Student: A helical serine lies in the thick of this site, on a stress-response A/B barrel domain-containing protein from rosids.

The target is: MGEFKHLVIVKFKEDVVVEDILKDLEKMVAEIDSVKSFEWGQDLESPEMLRQGFTHAFLTTFDKKEDYTVFVGHPKHQEFSATFSTVLEKIVLLDFPATLVKPPPKAPAEEPPATLNDQK

The starting nanobody is: QLQLVESGGGLVQAGGSLRLSCTASGSTIAMGWFRQGPGKEREFVAYIFRNFDYTYYADSVKGRFTISRDNAKNTLYLQMNSLKSEDTAVYYCAASKSFSLIGSTVWGKGTRVTVSS

Folding the sequences together gives this model.
Amino acid sequence: MGEFKHLVIVKFKEDVVVEDILKDLEKMVAEIDSVKSFEWGQDLESPEMLRQGFTHAFLTTFDKKEDYTVFVGHPKHQEFSATFSTVLEKIVLLDFPATLVKPPPKAPAEEPPATLNDQK
Amino acid sequence: QLQLVESGGGLVQAGGSLRLSCTASGSTIAMGWFRQGPGKEREFVAYIFRNFDYTYYADSVKGRFTISRDNAKNTLYLQMNSLKSEDTAVYYCAASKSFSLIGSTVWGKGTRVTVSS
């Protein structure tokens, strides 16, 4: 069972104070428990033709689609979305169940010695 | 509570035209039209964003239907031209307070369109 992903790619309108929008977005996400993780980034150096004017990407991860449904219906999300919808020149939105092909490496941790392993 | 009221449905001969309207009781991010024909599932027709010139049409209506909006009146329109018998359906206005229609869609009660041969 893969996670559910909410990918948003945007270009902000001219004269938007993007830093303020990002702070509001981060605050909204932090207030909604159904979100598993959230990350965003600004495009670094993609060729303009391939970037097609988009500048920022936002990726919200949920354990399952039902958590995304809770997120979309949450009052804090709806409040932020009303503001967010006024500051965008364009948007791409993809919502999908993720297919995990190459899992991340296991986090480094000190494991107990093998002699503590029960041979039961 | 966001409410949607459709109007403009009726009986029309094939090849004719109708214009549907839908008034929302408050602001929305996106609005659209869906329809349900006799014995069929509800299907997407057209969609428009409040703050973008993004529109999207089902393939079956491209070139014949035009979606538009009047943001000052919170009103959505569907201009239906070159109507065919397969366009006979109850047409539902839909609206969302998010960019996604999944999980946040409010529906109107529908308006009936009957296209006679």
């Amino acid at each position: 069972m893969g996670e559910f992903k909410h990918l948003v790619i945007v270009k902000f309108k001219e004269d938007v104070v993007v830093e303020d929008i990002l702070k509001d977005l981060e605050k909204m996400v932090a207030e909604i428990d159904s979100v598993k993780s959230f990350e965003w980034g600004q495009d670094l150096e993609s060729p303009e033709m391939l970037r097609q004017g988009f500048t920022h990407a936002f990726l919200t991860t949920f354990d399952k689609k039902e958590d995304y449904t809770v997120f979309v219906g949450h009052p804090k999300h709806q409040e932020f979305s009303a503001t967010f919808s006024t500051v965008l020149e364009k948007i791409v939105l993809l919502d999908f169940p993720a297919t995990l092909v190459k899992p991340p490496p296991k986090a480094p941790a000190e494991e107990p010695p093998a002699t503590l392993n029960d041979q039961k | 509570q966001l409410q949607l009221v459709e109007s403009g449905g009726g009986l029309v001969q094939a090849g004719g035209s109708l214009r549907l309207s839908c008034t929302a009781s408050g602001s929305t991010i996106a609005m659209g039209w869906f329809r349900q024909g006799p014995g069929k599932e509800r299907e997407f027709v057209a969609y428009i964003f409040r703050n973008f010139d993004y529109t999207y049409y089902a393939d079956s209506v491209k070139g014949r239907f035009t979606i538009s909006r009047d943001n000052a009146k919170n009103t959505l329109y569907l201009q239906m031209n070159s109507l065919k018998s397969e366009d006979t359906a109850v047409y539902y206005c839909a609206a969302s307070k998010s960019f996604s229609l999944i999980g946040s869609t409010v529906w109107g009660k529908g308006t009936r369109v009957t296209v006679s041969s």

Numbering each chain sequentially, without an antibody scheme, how do they meet?

Tutor: Every structure and binding outcome here is a computed prediction, with no assay behind it. That serine, target Ser85, hydrogen-bonds to binder Asn51 and touches binder Ile29 and Phe99. Nearby, a target strand presents Ile91 to binder Phe52, Tyr54 and Phe99.

Student: Take binder mutations I29Y, F52E and F99M. On the target, Ile29 touches Ser81 and Ser85, Phe52 covers Leu88 through Ile91, and Phe99 meets Phe84, Ser85 and Ile91.

Tutor: The design scores far below the start, which remains the incumbent, the best so far. No reliable pose emerges. Losing both rings around target Ile91 may be responsible.

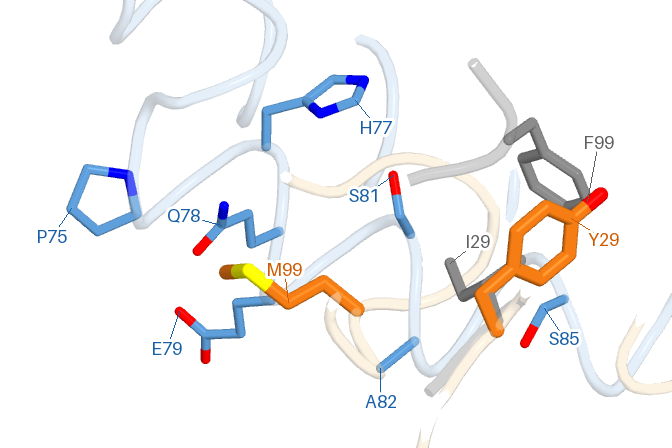
F99M and I29Y on the earlier pose near target Gln78, Ser81 and Ser85, with old side chains gray, new ones orange and target residues blue. Only one of the repeated predictions is pictured each time, with dashes for its possible hydrogen bonds; the text follows the consensus of the predictions, so the two can differ.

Student: What about F99R, S100I and S104L? Phe99 contacts target Ile91, Ser100 hydrogen-bonds to target Tyr68, and Ser104 grazes target Val72.

Tutor: This scores far below the incumbent, with its placement uncertain. Arginine's charge probably suits the greasy patch poorly, and isoleucine's side chain cannot hydrogen-bond.

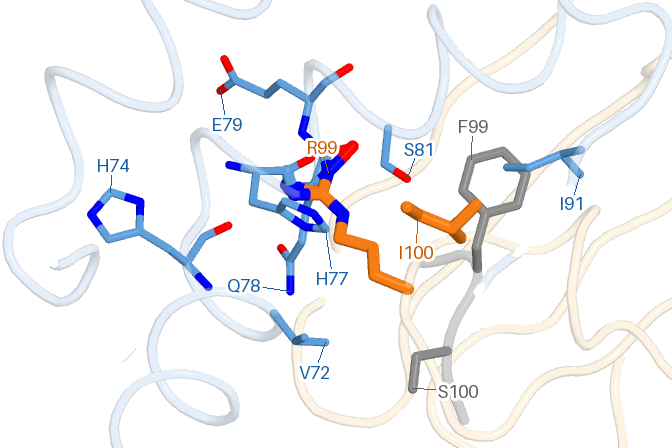
F99R and S100I near target Val72, His77 and Ile91.

Student: And S98T alone? Ser98 only brushes target Val72 and His77.

Tutor: It scores about level and is not kept. Threonine, larger by a methyl group, rests against target His77 and Gln78 without evident benefit.

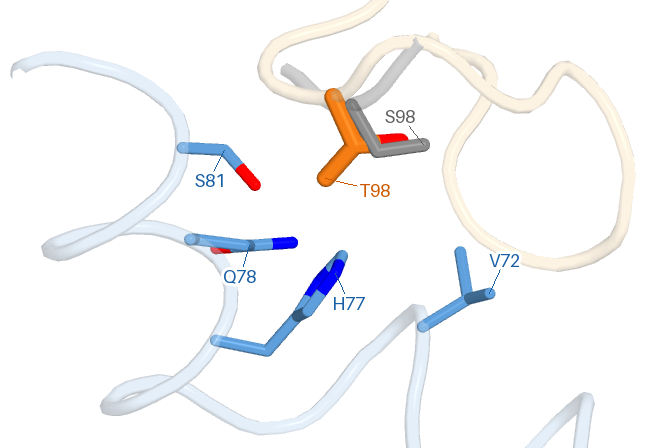
S98T near target Val72, His77 and Gln78.

Student: Consider N51Y, F99I and S100F. Asn51 and Ser100 hydrogen-bond to target Ser85 and Tyr68 respectively, while Phe99 bridges helix and strand.

Tutor: That combination scores far below and has no dependable pose. Bulky rings replacing small polar groups may crowd the interface.

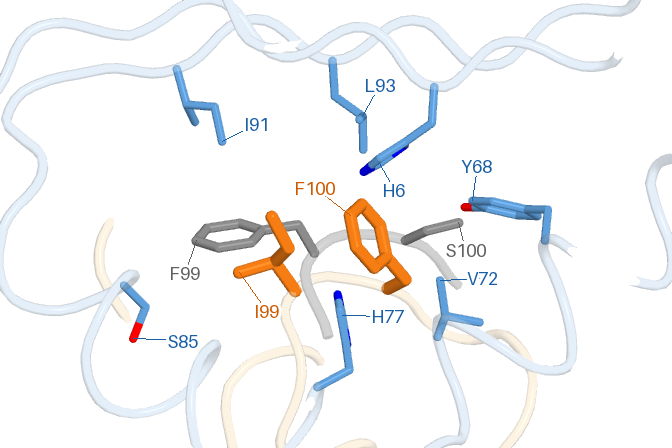
S100F and F99I near target Tyr68, Ser85 and Ile91.

Student: Suppose S98T comes with G103V and T105P. Ser98 skims target Val72 and His77, Gly103 skims target Thr69, and Thr105 has no lasting contact.

Tutor: Scoring above the incumbent, this design replaces it. Thr98 meets target Val72, His77 and Gln78, and Val103 covers target Thr69 and Val72, although Ser100 loses its hydrogen bond. Added nonpolar surface against the helix plausibly helps. Since S98T alone is neutral, the gain seems to need at least one companion.

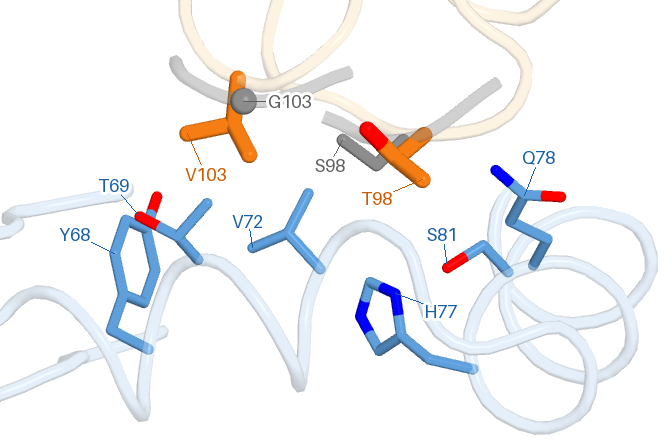
S98T and G103V near target Thr69, Val72 and His77.

Student: From there, T98R, F99R and S100N? Thr98 has those helix contacts, Phe99 touches target Ser85, Ile91 and Leu93, and Ser100 grazes target Val72.

Tutor: The result scores far below, without a trustworthy pose. Long, charged arginines are probably hard to bury here.

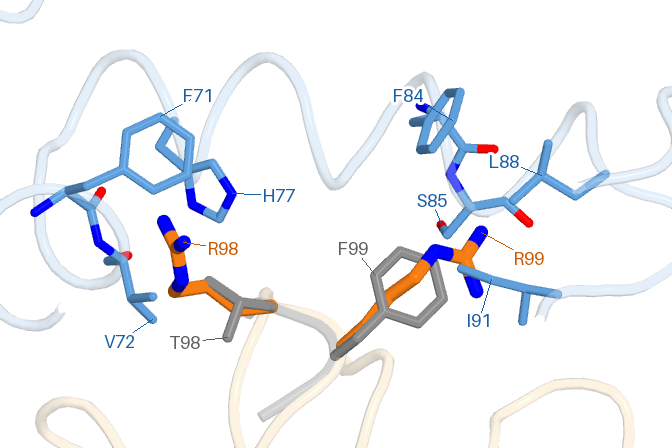
F99R and T98R on the earlier pose near target Val72, Phe84 and Ile91.

Student: How do I29L, N51S and T98Q fare? Ile29 and Asn51 contact target Ser85, the latter through hydrogen bonds, and Thr98 adjoins target His77.

Tutor: They score far below, leaving the complex unresolved. Serine may be too short to replace asparagine, or glutamine too long to replace threonine.

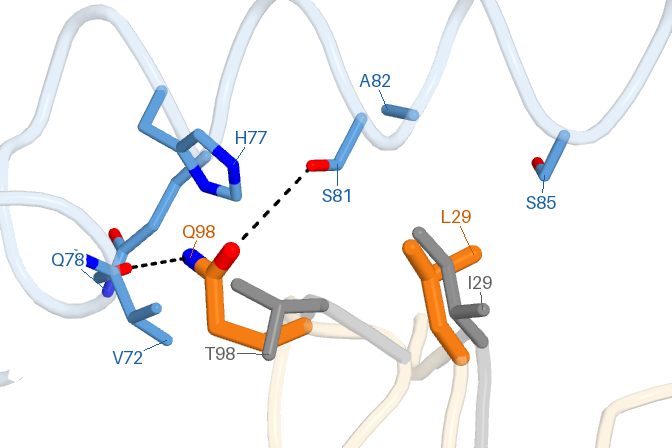
T98Q and I29L near target His77, Ser81 and Ser85.

Student: What of F52K, Y54V and T98H? Phe52 lies along target Leu88 through Ile91, Tyr54 hydrogen-bonds to that isoleucine's backbone, and Thr98 meets target Val72, His77 and Gln78.

Tutor: This design scores far below, with no credible placement. Lysine near target Lys90 could be repelled, and histidine could crowd the helices, but neither is tested separately.

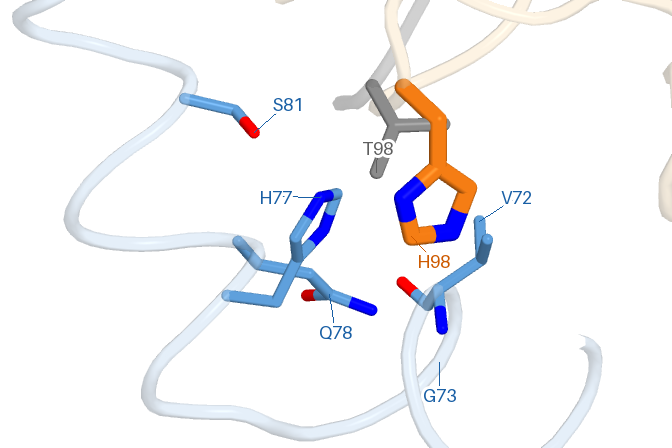
T98H near target Val72, His77 and Gln78.

Student: And A30I, where alanine makes no steady target contact?

Tutor: It scores about the same, so alanine stays. Isoleucine finds no partner either. Phe99 gains target Phe84, while Phe52 loses target Lys90 and Tyr54 loses its hydrogen bond, shifts that may offset each other.

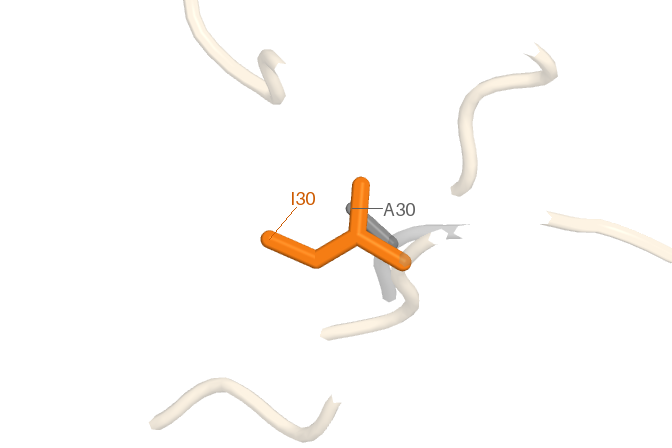
A30I, with no target residue close enough to draw.

Student: Take I29V, F52I and S100T. Ile29 touches target Ser81 and Ser85, Phe52 spans target Leu88 through Ile91, and Ser100 brushes target Val72.

Tutor: Together they score above the incumbent and carry forward. Val29 keeps both serines, Ile52 retains only target Leu88, and Thr100 lightly touches target Tyr68 and Val72. Elsewhere, binder Phe49, Asn51 and Phe99 gain target Ile91, Thr86 and Phe84 respectively, while Asn51 and Tyr54 lose hydrogen bonds to the target backbone. Smaller nonpolar residues may let the binder settle differently, though no mutation earns individual credit.

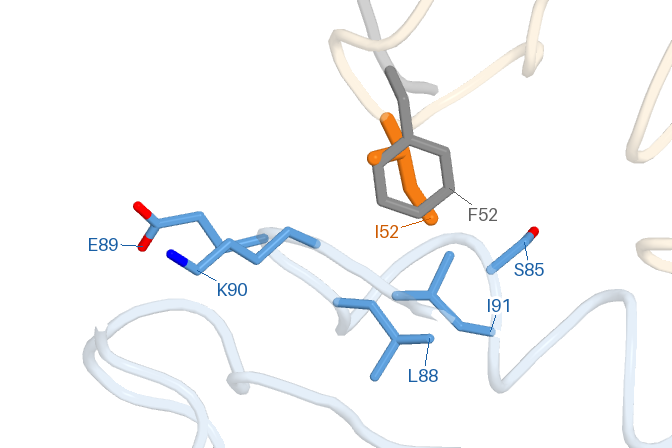
F52I near target Leu88, Lys90 and Ile91.

Student: What about V29N, F99I and V103W? Val29 meets those serines, Phe99 touches target Phe84, Ser85, Leu88 and Ile91, and Val103 covers target Tyr68, Thr69 and Val72.

Tutor: That scores far below, and no convincing pose appears. Isoleucine may underfill the ring's space, while tryptophan may overfill valine's.

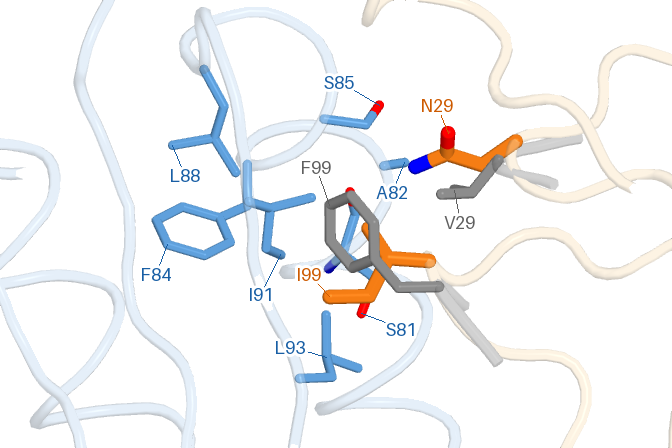
F99I and V29N on the earlier pose near target Phe84, Ser85 and Ile91.

Student: And K97H, F99S and T100F? Lys97 leans on target Gln78, Phe99 occupies its nonpolar patch, and Thr100 skims target Tyr68 and Val72.

Tutor: These score far below too, with the geometry uncertain. Serine would presumably leave much of that patch uncovered.

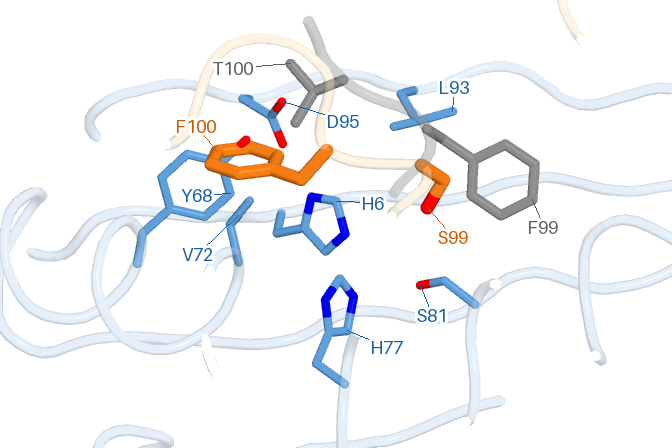
F99S and T100F on the earlier pose near target Tyr68, Val72 and Leu93.

Student: How about T55S? Thr55 has no consistent target partner.

Tutor: The design scores on a par with the incumbent, which stays. Serine also lacks contacts, so the methyl group seems unimportant.

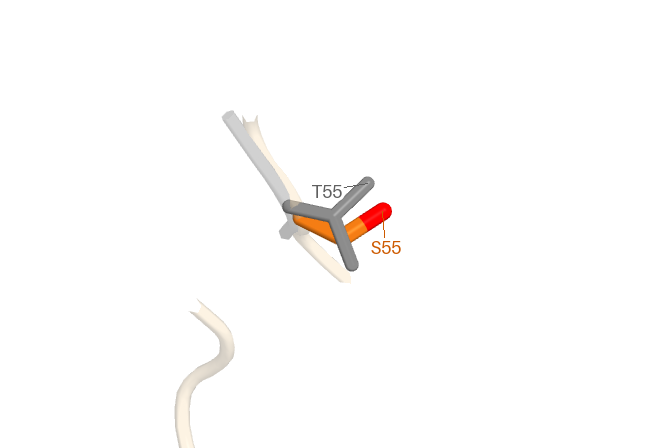
T55S, with no target residue close enough to draw.

Student: And Y54S? Tyr54 now has no consistent target partner either.

Tutor: This one scores above and becomes the incumbent. Ser54 makes no steady contact, though Phe99 adds target Ser81. The effect may be indirect; the contacts do not really explain it.

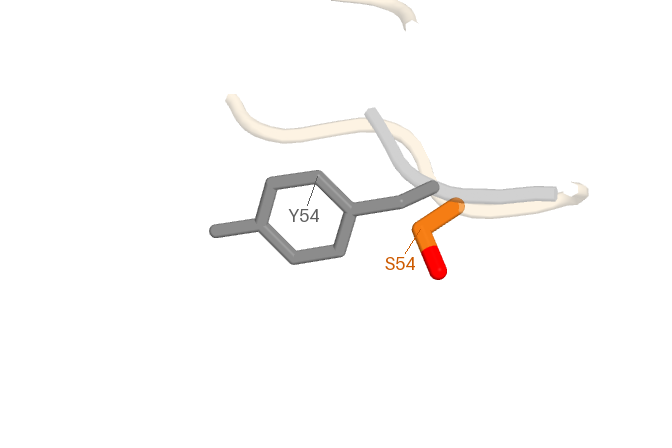
Y54S, with no target residue close enough to draw.

Student: What does F49R do? Phe49 rests on target Ile91.

Tutor: By itself it scores far below, and the pose becomes unreliable. This single mutation suggests that the isoleucine needs a nonpolar cover, which charged arginine supplies poorly.

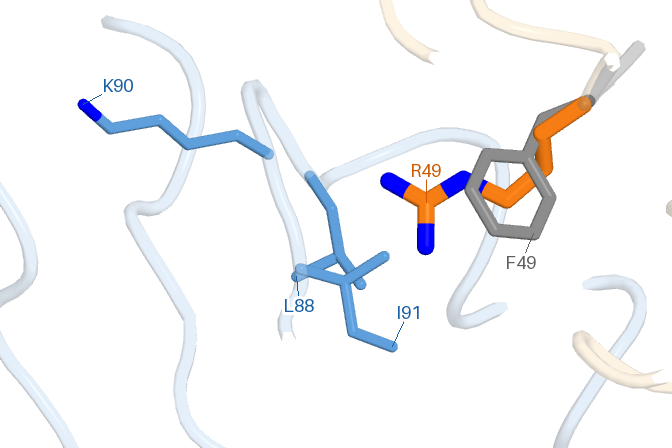
F49R on the earlier pose near target Leu88, Lys90 and Ile91.

Student: Consider V29H, K97L and T98M. Val29 touches target Ser81 and Ser85, while Lys97 and Thr98 share target Gln78.

Tutor: They score far below, with no clear docking arrangement. Larger residues at 29 and 98 may not fit against the helices.

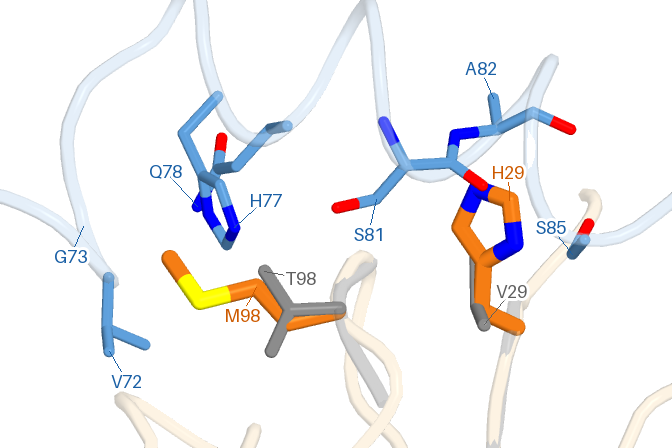
T98M and V29H on the earlier pose near target His77, Gln78 and Ser85.

Student: What about V29L, F49Y and N51D? Val29 meets the serines and Phe49 meets target Ile91. Asn51 touches target Thr86 and hydrogen-bonds to target Ser85 and, through its own backbone, target Lys13.

Tutor: The design scores below the incumbent. Leu29 adds target Ala82, whose backbone now hydrogen-bonds to binder Arg50, and Tyr49 keeps target Ile91. Asp51 retains target Ser85 and Thr86 but loses Lys13. That loss, or the cost of burying a new charge or hydroxyl, may outweigh the gains.

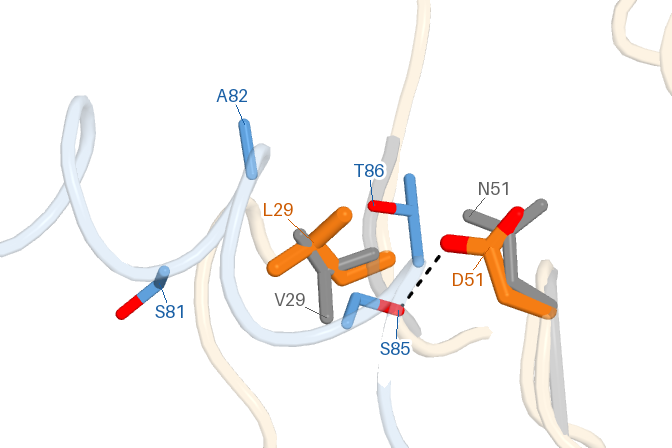
N51D and V29L near target Ala82, Ser85 and Thr86.

Student: Which design is best overall?

Tutor: The one carrying I29V, F52I, Y54S, S98T, S100T, G103V and T105P. It scores far above the start, and its interface is predicted with moderate confidence.

Its sequence is: QLQLVESGGGLVQAGGSLRLSCTASGSTVAMGWFRQGPGKEREFVAYIFRNIDSTYYADSVKGRFTISRDNAKNTLYLQMNSLKSEDTAVYYCAASKTFTLIVSPVWGKGTRVTVSS

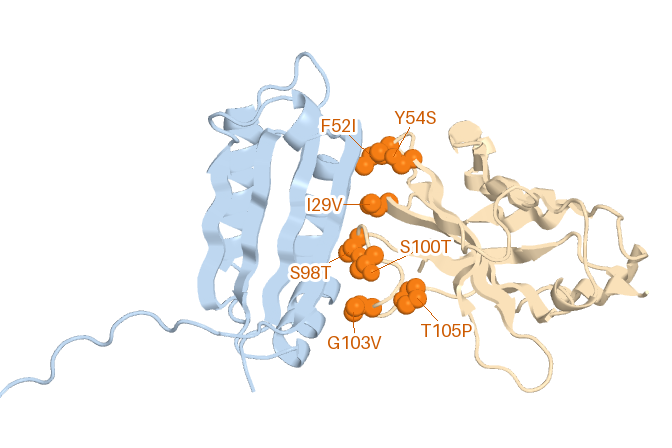
The whole final complex, target pale blue and binder pale orange, with side chains that differ from the start as orange spheres.

Student: So what does this target want?

Tutor: The predictions favor nonpolar cover around target Leu88 and Ile91, supplied by binder Phe49, Ile52 and Phe99, with Phe99 also reaching target Phe84 and Leu93. They favor neutral, hydrogen-bonding Asn51 at target Ser85. Along the helices, they favor compact, branched Val29, Thr98 and Val103, with Lys97 against target Gln78. Small Ser54 is preferred to tyrosine despite lacking contacts.

The clearest thing to avoid is arginine at binder position 49. Replacing Phe99 or putting large residues at 98 also looks unfavorable, although those mutations always come with others, so their individual costs remain uncertain.